# Substitutions in a minibinder against a gamma-glutamylcyclotransferase AIG2-like protein

The target is a gamma-glutamylcyclotransferase AIG2-like domain-containing protein from Pseudomonadota.

Target sequence: MNYFAYGSNMSLARLKNRVPSAQRLGIFYLEAHDLRFHKASKDGSAKCDAFYTGDDCRIYGCLFDIAEEEKALLDQYEGLGIGYAEKQVQLLNDKQESIPAFTYCALLVNELLLPYDWYLQHVLVGAKEAQLPESYICRLESINTWEDPLAERAQKERAIHRQPS

Starting binder sequence: MEEHLKALYGAAETLNTADPEKRKNIEDHLRRMLKFYYHESKNEDLSGDSRGFAKAMFDAVSAVMDKYGIYKGPLN

Predicted starting complex, target first:
Amino acid sequence: MNYFAYGSNMSLARLKNRVPSAQRLGIFYLEAHDLRFHKASKDGSAKCDAFYTGDDCRIYGCLFDIAEEEKALLDQYEGLGIGYAEKQVQLLNDKQESIPAFTYCALLVNELLLPYDWYLQHVLVGAKEAQLPESYICRLESINTWEDPLAERAQKERAIHRQPS
Amino acid sequence: MEEHLKALYGAAETLNTADPEKRKNIEDHLRRMLKFYYHESKNEDLSGDSRGFAKAMFDAVSAVMDKYGIYKGPLN
């Protein structure tokens, strides 16, 4: 089944730890939405949201194929019904091909939160792996972050991004 | 610390005007935060500073939940 990832799940290594069947199919974008770092997390930080604007904004991300039997695992990791809700979307690629997919959007927003620096790094690694547009990656690099007050968590999360070569 | 407390109190204030579904989402979120920081405050794999931050957050979330009459649930 088709899954649109626009945040930290764009990292294939990170996604496969939770959803082993995941395979990246390519770059797609979602119209009328803007990427926001305002979804409230239990760890006291912001995570990504596909915020509906209705205007000419777009969110770039990765289309993944996942096994239908693993969708419930992904829903559990995303906290479906608490932090995120499922949304059916139509995606476009650079060839103007349209494809249906599901994604997650924030149920609980808090504009006073910032993402932790290690979380933004997960998003950036995935965006670079997928080769999202350079101007979009530059926008991601400019996002303000918090230092994680739990230094041990930050160290563990950063270790996932050991040099791959 | 001050920035995290400001964000917590900002979210709590929305309880006064939240519809029932939004209120349930906020209450569920606060319950998850409370349980999370309770366990982190006792996590021996963390430094004393990290456990101290977790304890302060636990106390703040607990106080917010008391103020709004929100059921805390089991911590285990």

Every structure and binding outcome described here comes from computation rather than from experiment.

## The binder loop and the flanking helices

Assuming the binder acquires D45R, its complex with the target is predicted to be far less stable. In the starting design, Asp45 lies in the loop between helices 2 and 3 and only grazes target Glu152. The arginine mutant cannot be placed reliably on the target, and so marginal a contact does not explain the loss. The starting design remains the template, the best design so far, from which each mutant is made and against which it is judged.

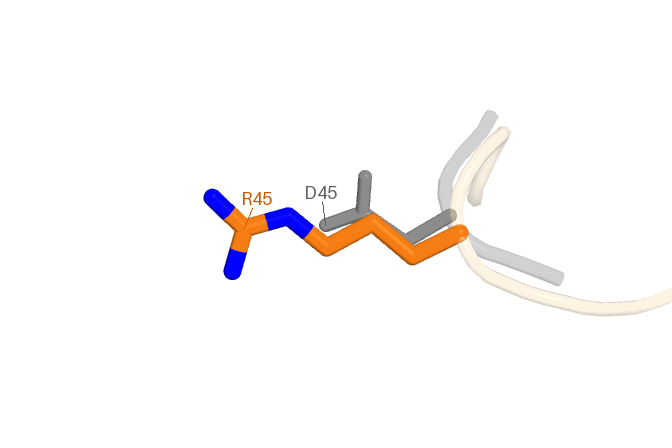
Close-up of D45R overlaid on the template's pose, with the old side chain in gray and the new in orange; target residues, elsewhere blue, are too distant to be drawn. Each close-up shows one of several predicted models, with close polar atoms joined by dashes; some don't hold up in repeat predictions, and the text doesn't count them.

In the model, M33D seems to hurt binding severely. Binder Met33, on helix 2, rests against target Lys42, whereas the aspartate mutant has no dependable binding mode. An acid might look like a natural partner for lysine, but much of a lysine side chain is hydrocarbon. Methionine probably supplies a nonpolar surface that a short, charged group cannot, and it stays in the template.

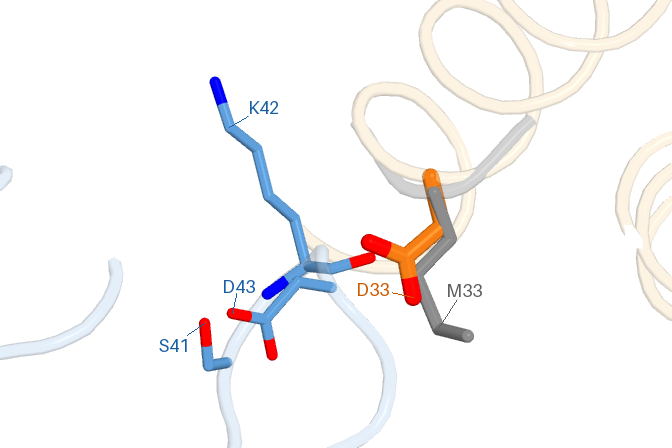
M33D overlaid on the template's pose, with target Ser41, Lys42 and Asp43.

Predicted binding with K6A holds. Both lysine and alanine at this helix 1 position just brush target Leu112. Elsewhere, binder Ser50 gains a contact with target Leu150, and binder His4 loses one with target Gly44. The long, charged side chain appears to contribute little, and the substitution is not carried forward.

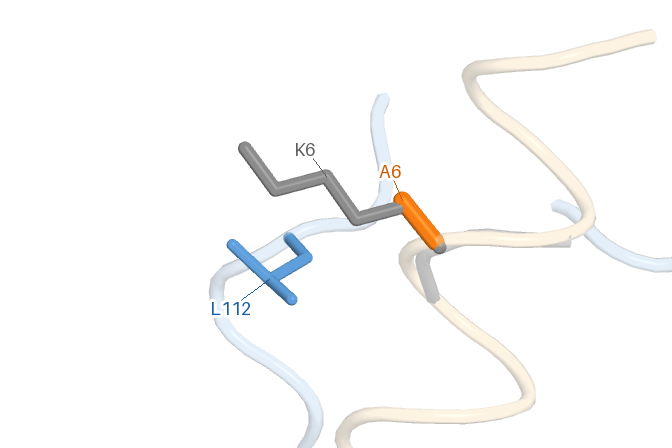
K6A beside target Leu112.

## Contacts around target Asp43 and Asn110

If the binder acquires Y37F, the complex is expected to be more stable. Tyr37, on binder helix 2, forms a hydrogen bond to the backbone of target Asp43. Phenylalanine lacks the hydroxyl and lies against Asp43 instead, while binder Phe36 and Ser50 both come into contact with target Leu150. The hydrogen bond may not repay the cost of stripping water from the hydroxyl, or its removal may let the neighboring residues settle closer. This mutant becomes the template.

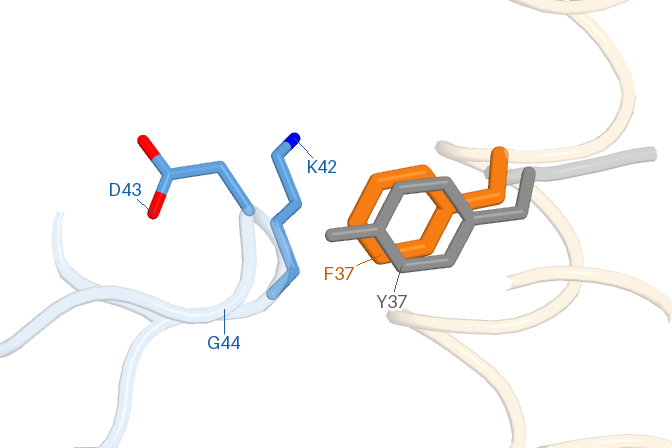
Y37F with target Lys42, Asp43 and Gly44.

F37H appears to weaken modelled binding sharply. Where binder Phe37 lay against target Asp43, histidine leaves the complex without a well-defined arrangement. Its smaller, more polar ring may fit this spot poorly, but there are no reliable new contacts to confirm that. An aromatic ring alone is evidently not enough, and Phe37 is kept.

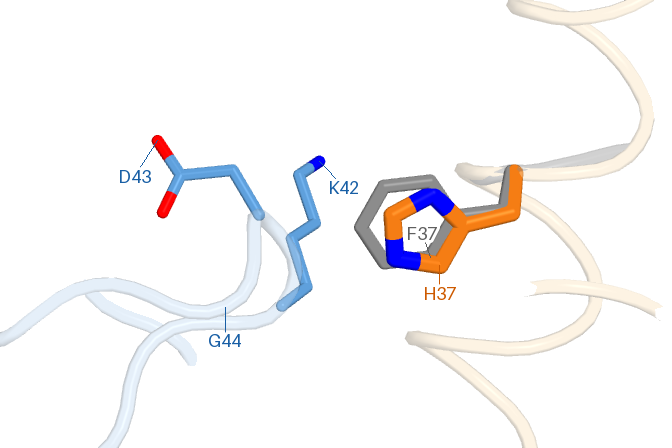
F37H overlaid on the template's pose, with target Lys42, Asp43 and Gly44.

Computed binding with A7E worsens greatly. Binder Ala7, on helix 1, nestles against target Leu112 and Leu113 and makes a backbone hydrogen bond with target Asn110. No trustworthy placement emerges for the mutant. Glutamate is probably too large for so close an approach and too polar for the leucine surface, and the template retains alanine.

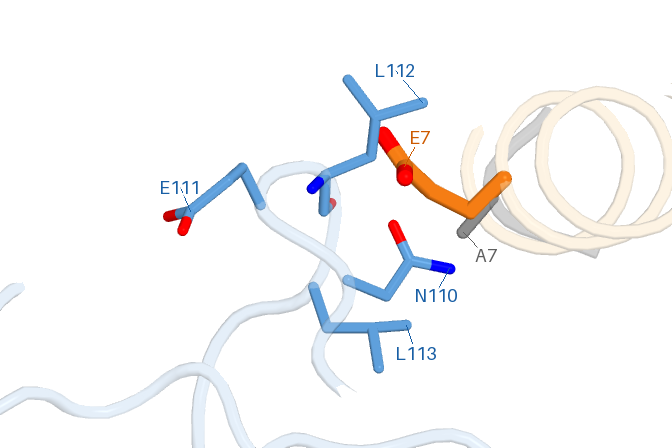
A7E overlaid on the template's pose, with target Asn110, Glu111, Leu112 and Leu113.

## The aromatic residues of helices 2 and 3

Should the binder acquire F36L, F37Y and F53V together, the complex is predicted to be much less stable. On helix 2, Leu36 keeps the contacts of Phe36 with target Lys42 and Asp43 but no longer reaches target Leu150. Binder Tyr37 regains its hydrogen bond to the target Asp43 backbone, adds another to target Arg153, and lies against both Asp43 and Leu150. On helix 3, Val53 meets target Pro149, as Phe53 does, and also Leu150, from which binder Ser50 withdraws.

Added hydrogen bonds therefore do not guarantee a better design. Replacing two large rings with smaller side chains may loosen the fit, and F37Y reverses a favorable change, but the loss cannot be apportioned among the three substitutions. None is retained.

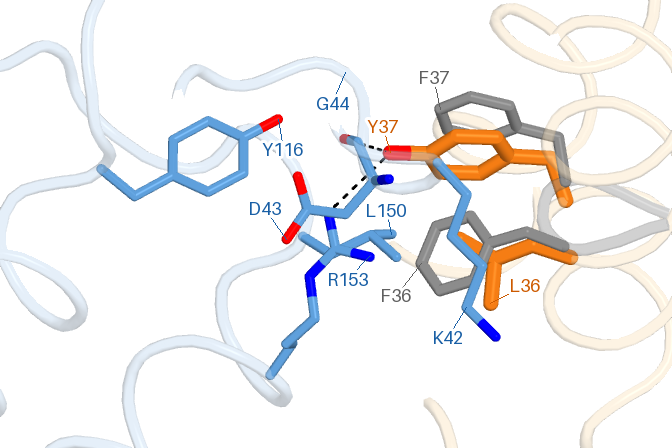
F37Y and F36L with target Lys42, Asp43, Gly44, Tyr116, Leu150 and Arg153.

By prediction, F36S seems to harm binding badly. In the template, Phe36 spans two target loops, touching Lys42 and Asp43 in one and Leu150 in the other. The serine mutant yields no convincing complex, plausibly because a small polar side chain cannot bridge that gap. This agrees with the shorter reach of leucine at the same position, and Phe36 stays.

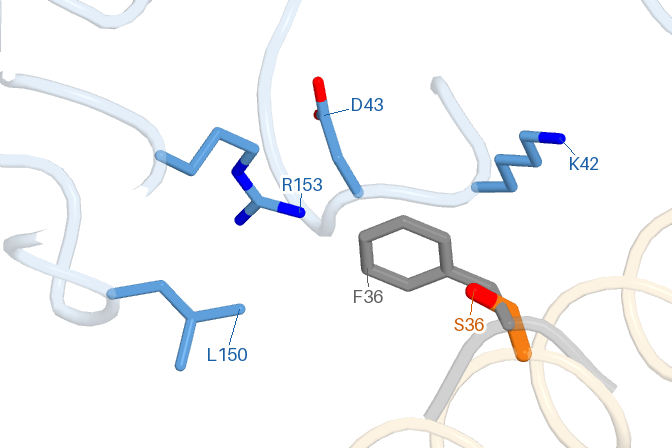
F36S with target Lys42, Asp43, Leu150 and Arg153.

## Helix 2 along target Ile82 and Leu108

Predicted binding with D28N falls steeply. Binder Asp28 makes only glancing contact with target Ile82 in the template, and the position of the asparagine mutant on the target is uncertain. The contacts do not account for so large an effect. Because the substitution preserves size while removing a negative charge, an electrostatic cause is possible. The template is unchanged.

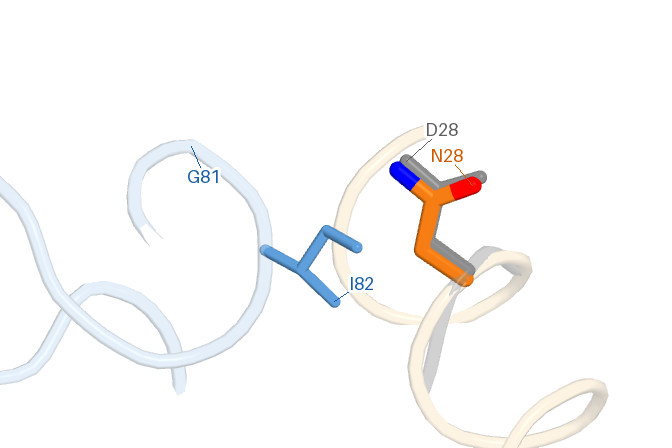
D28N overlaid on the template's pose, with target Gly81 and Ile82.

Assuming the binder takes on N25E, the modelled complex will be far less stable. Asn25, about a turn earlier on helix 2, lightly touches target Leu107 and Leu108, and the glutamate mutant cannot be positioned with confidence. A longer, charged side chain may sit badly beside these leucines, although the original contacts are too faint to settle the matter. Asn25 is kept.

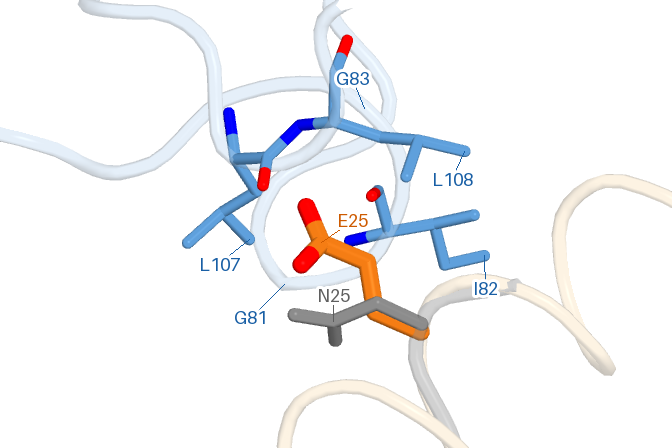
N25E overlaid on the template's pose, with target Gly81, Ile82, Gly83, Leu107 and Leu108.

R32E seems to help binding in the model. Binder Arg32, also on helix 2, lies against target Lys42 and Ile82, which brings its positive charge close to that of the lysine. Glu32 keeps the Ile82 contact and no longer presses against Lys42, while binder Phe36 loses touch with target Leu150. No salt bridge is seen, so relief of charge repulsion is the likeliest explanation for a gain that comes despite reduced packing. The template now carries R32E and Y37F.

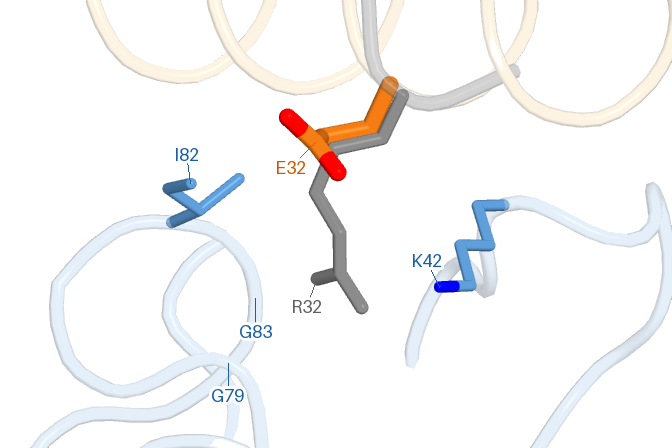
R32E with target Lys42, Gly79, Ile82 and Gly83.

## The far end of helix 2 and the adjoining loop

Computed binding with F37N stays about level. Binder Phe37 rests on target Asp43, whereas Asn37 only skims target Lys42. In this template, then, the ring is dispensable, and polarity alone cannot explain the histidine result. Tyrosine and histidine were assessed before R32E, which may matter, but the contacts offer no single rule for all four residues. Phe37 remains in the template.

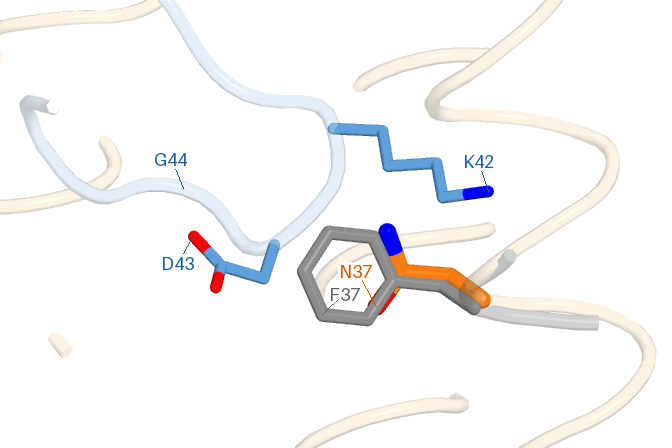
F37N with target Lys42, Asp43 and Gly44.

If the binder acquires L46P, the complex is expected to be about as stable as before. Leu46, in the binder loop, lies against target Leu150 and Glu152, while proline makes no persistent contact with the target. However, binder Phe36 regains target Leu150, and binder Ser50 forms hydrogen bonds to the backbone of target Pro149 and Ala151. These gains may offset the lost leucine contacts. The substitution is not adopted.

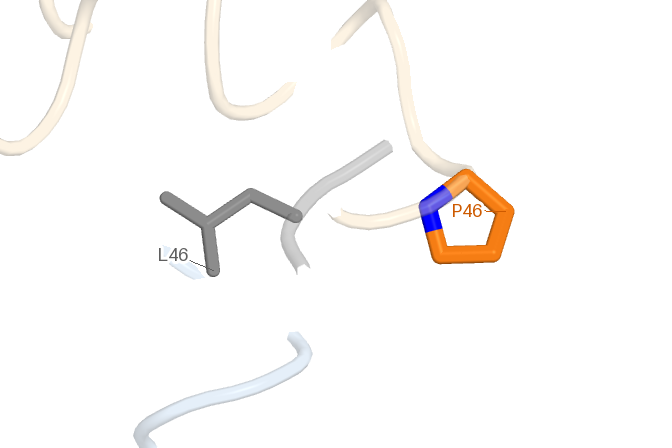
L46P with the template overlaid on the mutant's pose and no target residue near enough to be drawn.

## Helix 1 along target Trp146 and Leu108

E3D appears neutral for predicted binding. Glu3, near the start of binder helix 1, leans on target Trp146, and Asp3 does likewise. Shortening the acid by a methylene group seems to matter little against the broad tryptophan ring, and the template stays as it is.

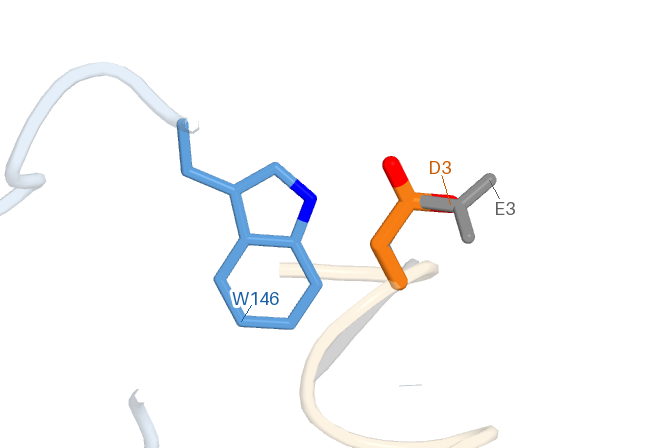
E3D beside target Trp146.

With E3P, A11L and D49K combined, predicted binding improves. Binder Pro3 preserves the contact with target Trp146, and proline is often tolerated in the first turn of a helix. Farther along helix 1, Ala11 scarcely reaches target Asn110, whereas Leu11 settles against target Leu108. Position 49, on binder helix 3, has no lasting target contact as either aspartate or lysine. Binder Phe36 also recovers target Leu150, and binder His4 loses target Gly44.

The new hydrophobic pairing of leucines is a plausible contributor, but none of these substitutions is tested alone, so the gain belongs to the set. All three enter the template.

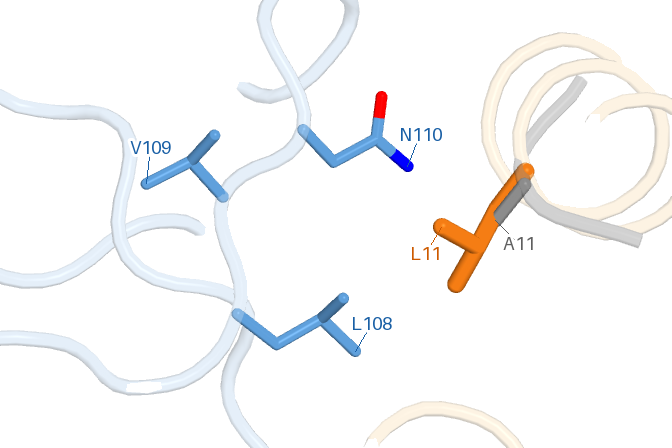
A11L with target Leu108, Val109 and Asn110.

Assuming the binder acquires P3M, the modelled complex will be roughly as stable as before. Methionine lies against target Trp146 just as proline does, and binder His4 regains its contact with target Gly44. Together with E3D, this suggests that the tryptophan accepts quite different neighbors at binder position 3. Pro3 is retained.

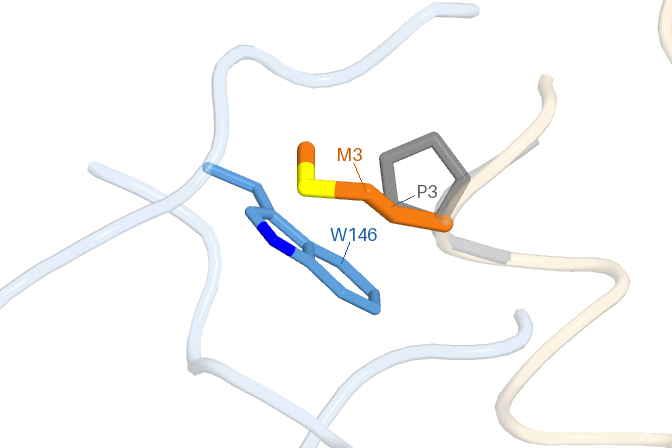
P3M beside target Trp146.

## The interface as a whole

The best design in the series carries E3P, A11L, R32E, Y37F and D49K. It is predicted to bind far better than the starting design, and its interface is modelled with confidence.

Final binder sequence: MEPHLKALYGLAETLNTADPEKRKNIEDHLREMLKFFYHESKNEDLSGKSRGFAKAMFDAVSAVMDKYGIYKGPLN

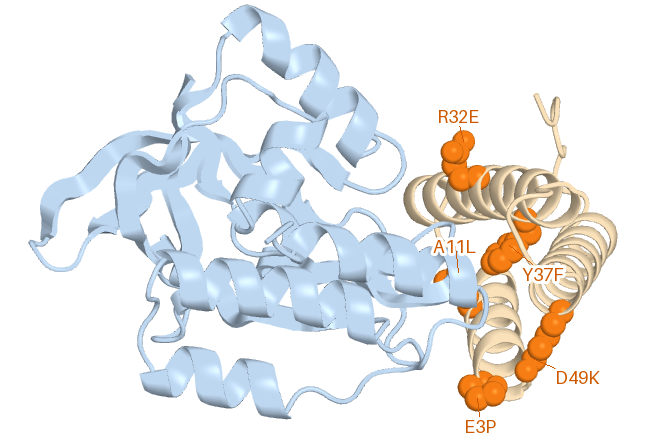
The whole final complex, with the target in pale blue, the binder in pale orange and the side chains that differ from the start as orange spheres.

On binder helix 1, the predictions favor a small residue, Ala7, against target Asn110, Leu112 and Leu113. Nonpolar Leu11, supported only as part of a combined change, joins Ile26 of helix 2 on target Leu108. Position 3 tolerates varied side chains beside target Trp146.

On binder helix 2, they favor large nonpolar side chains around target Lys42: Met33, and Phe36, which also reaches target Asp43 and Leu150. Glutamate is preferred to arginine at position 32. Aspartate is preferred to asparagine at 28, and asparagine to glutamate at 25, where the final design forms a hydrogen bond to the backbone of target Leu107. At position 37, phenylalanine outranks tyrosine and histidine, while asparagine does about as well in the one template tested.

Other binder residues carry contacts but are never varied alone, so their preferences remain open. His4 forms a hydrogen bond to target Tyr116, His29 lies on target Ala40, Ser41 and Leu108, and Glu40 touches target Leu150. Binder Ser47 and Ser50 form hydrogen bonds to target Glu152, and Phe53 covers target Pro149.

The predictions disfavor introducing acids at binder positions 7, 25 and 33, reducing Phe36 to a small polar residue, placing histidine at 37, and keeping a positive charge at 32 next to target Lys42. They also favor caution with binder Asp28 and Asp45, where the substitutions tried are costly even though both residues hardly touch the target.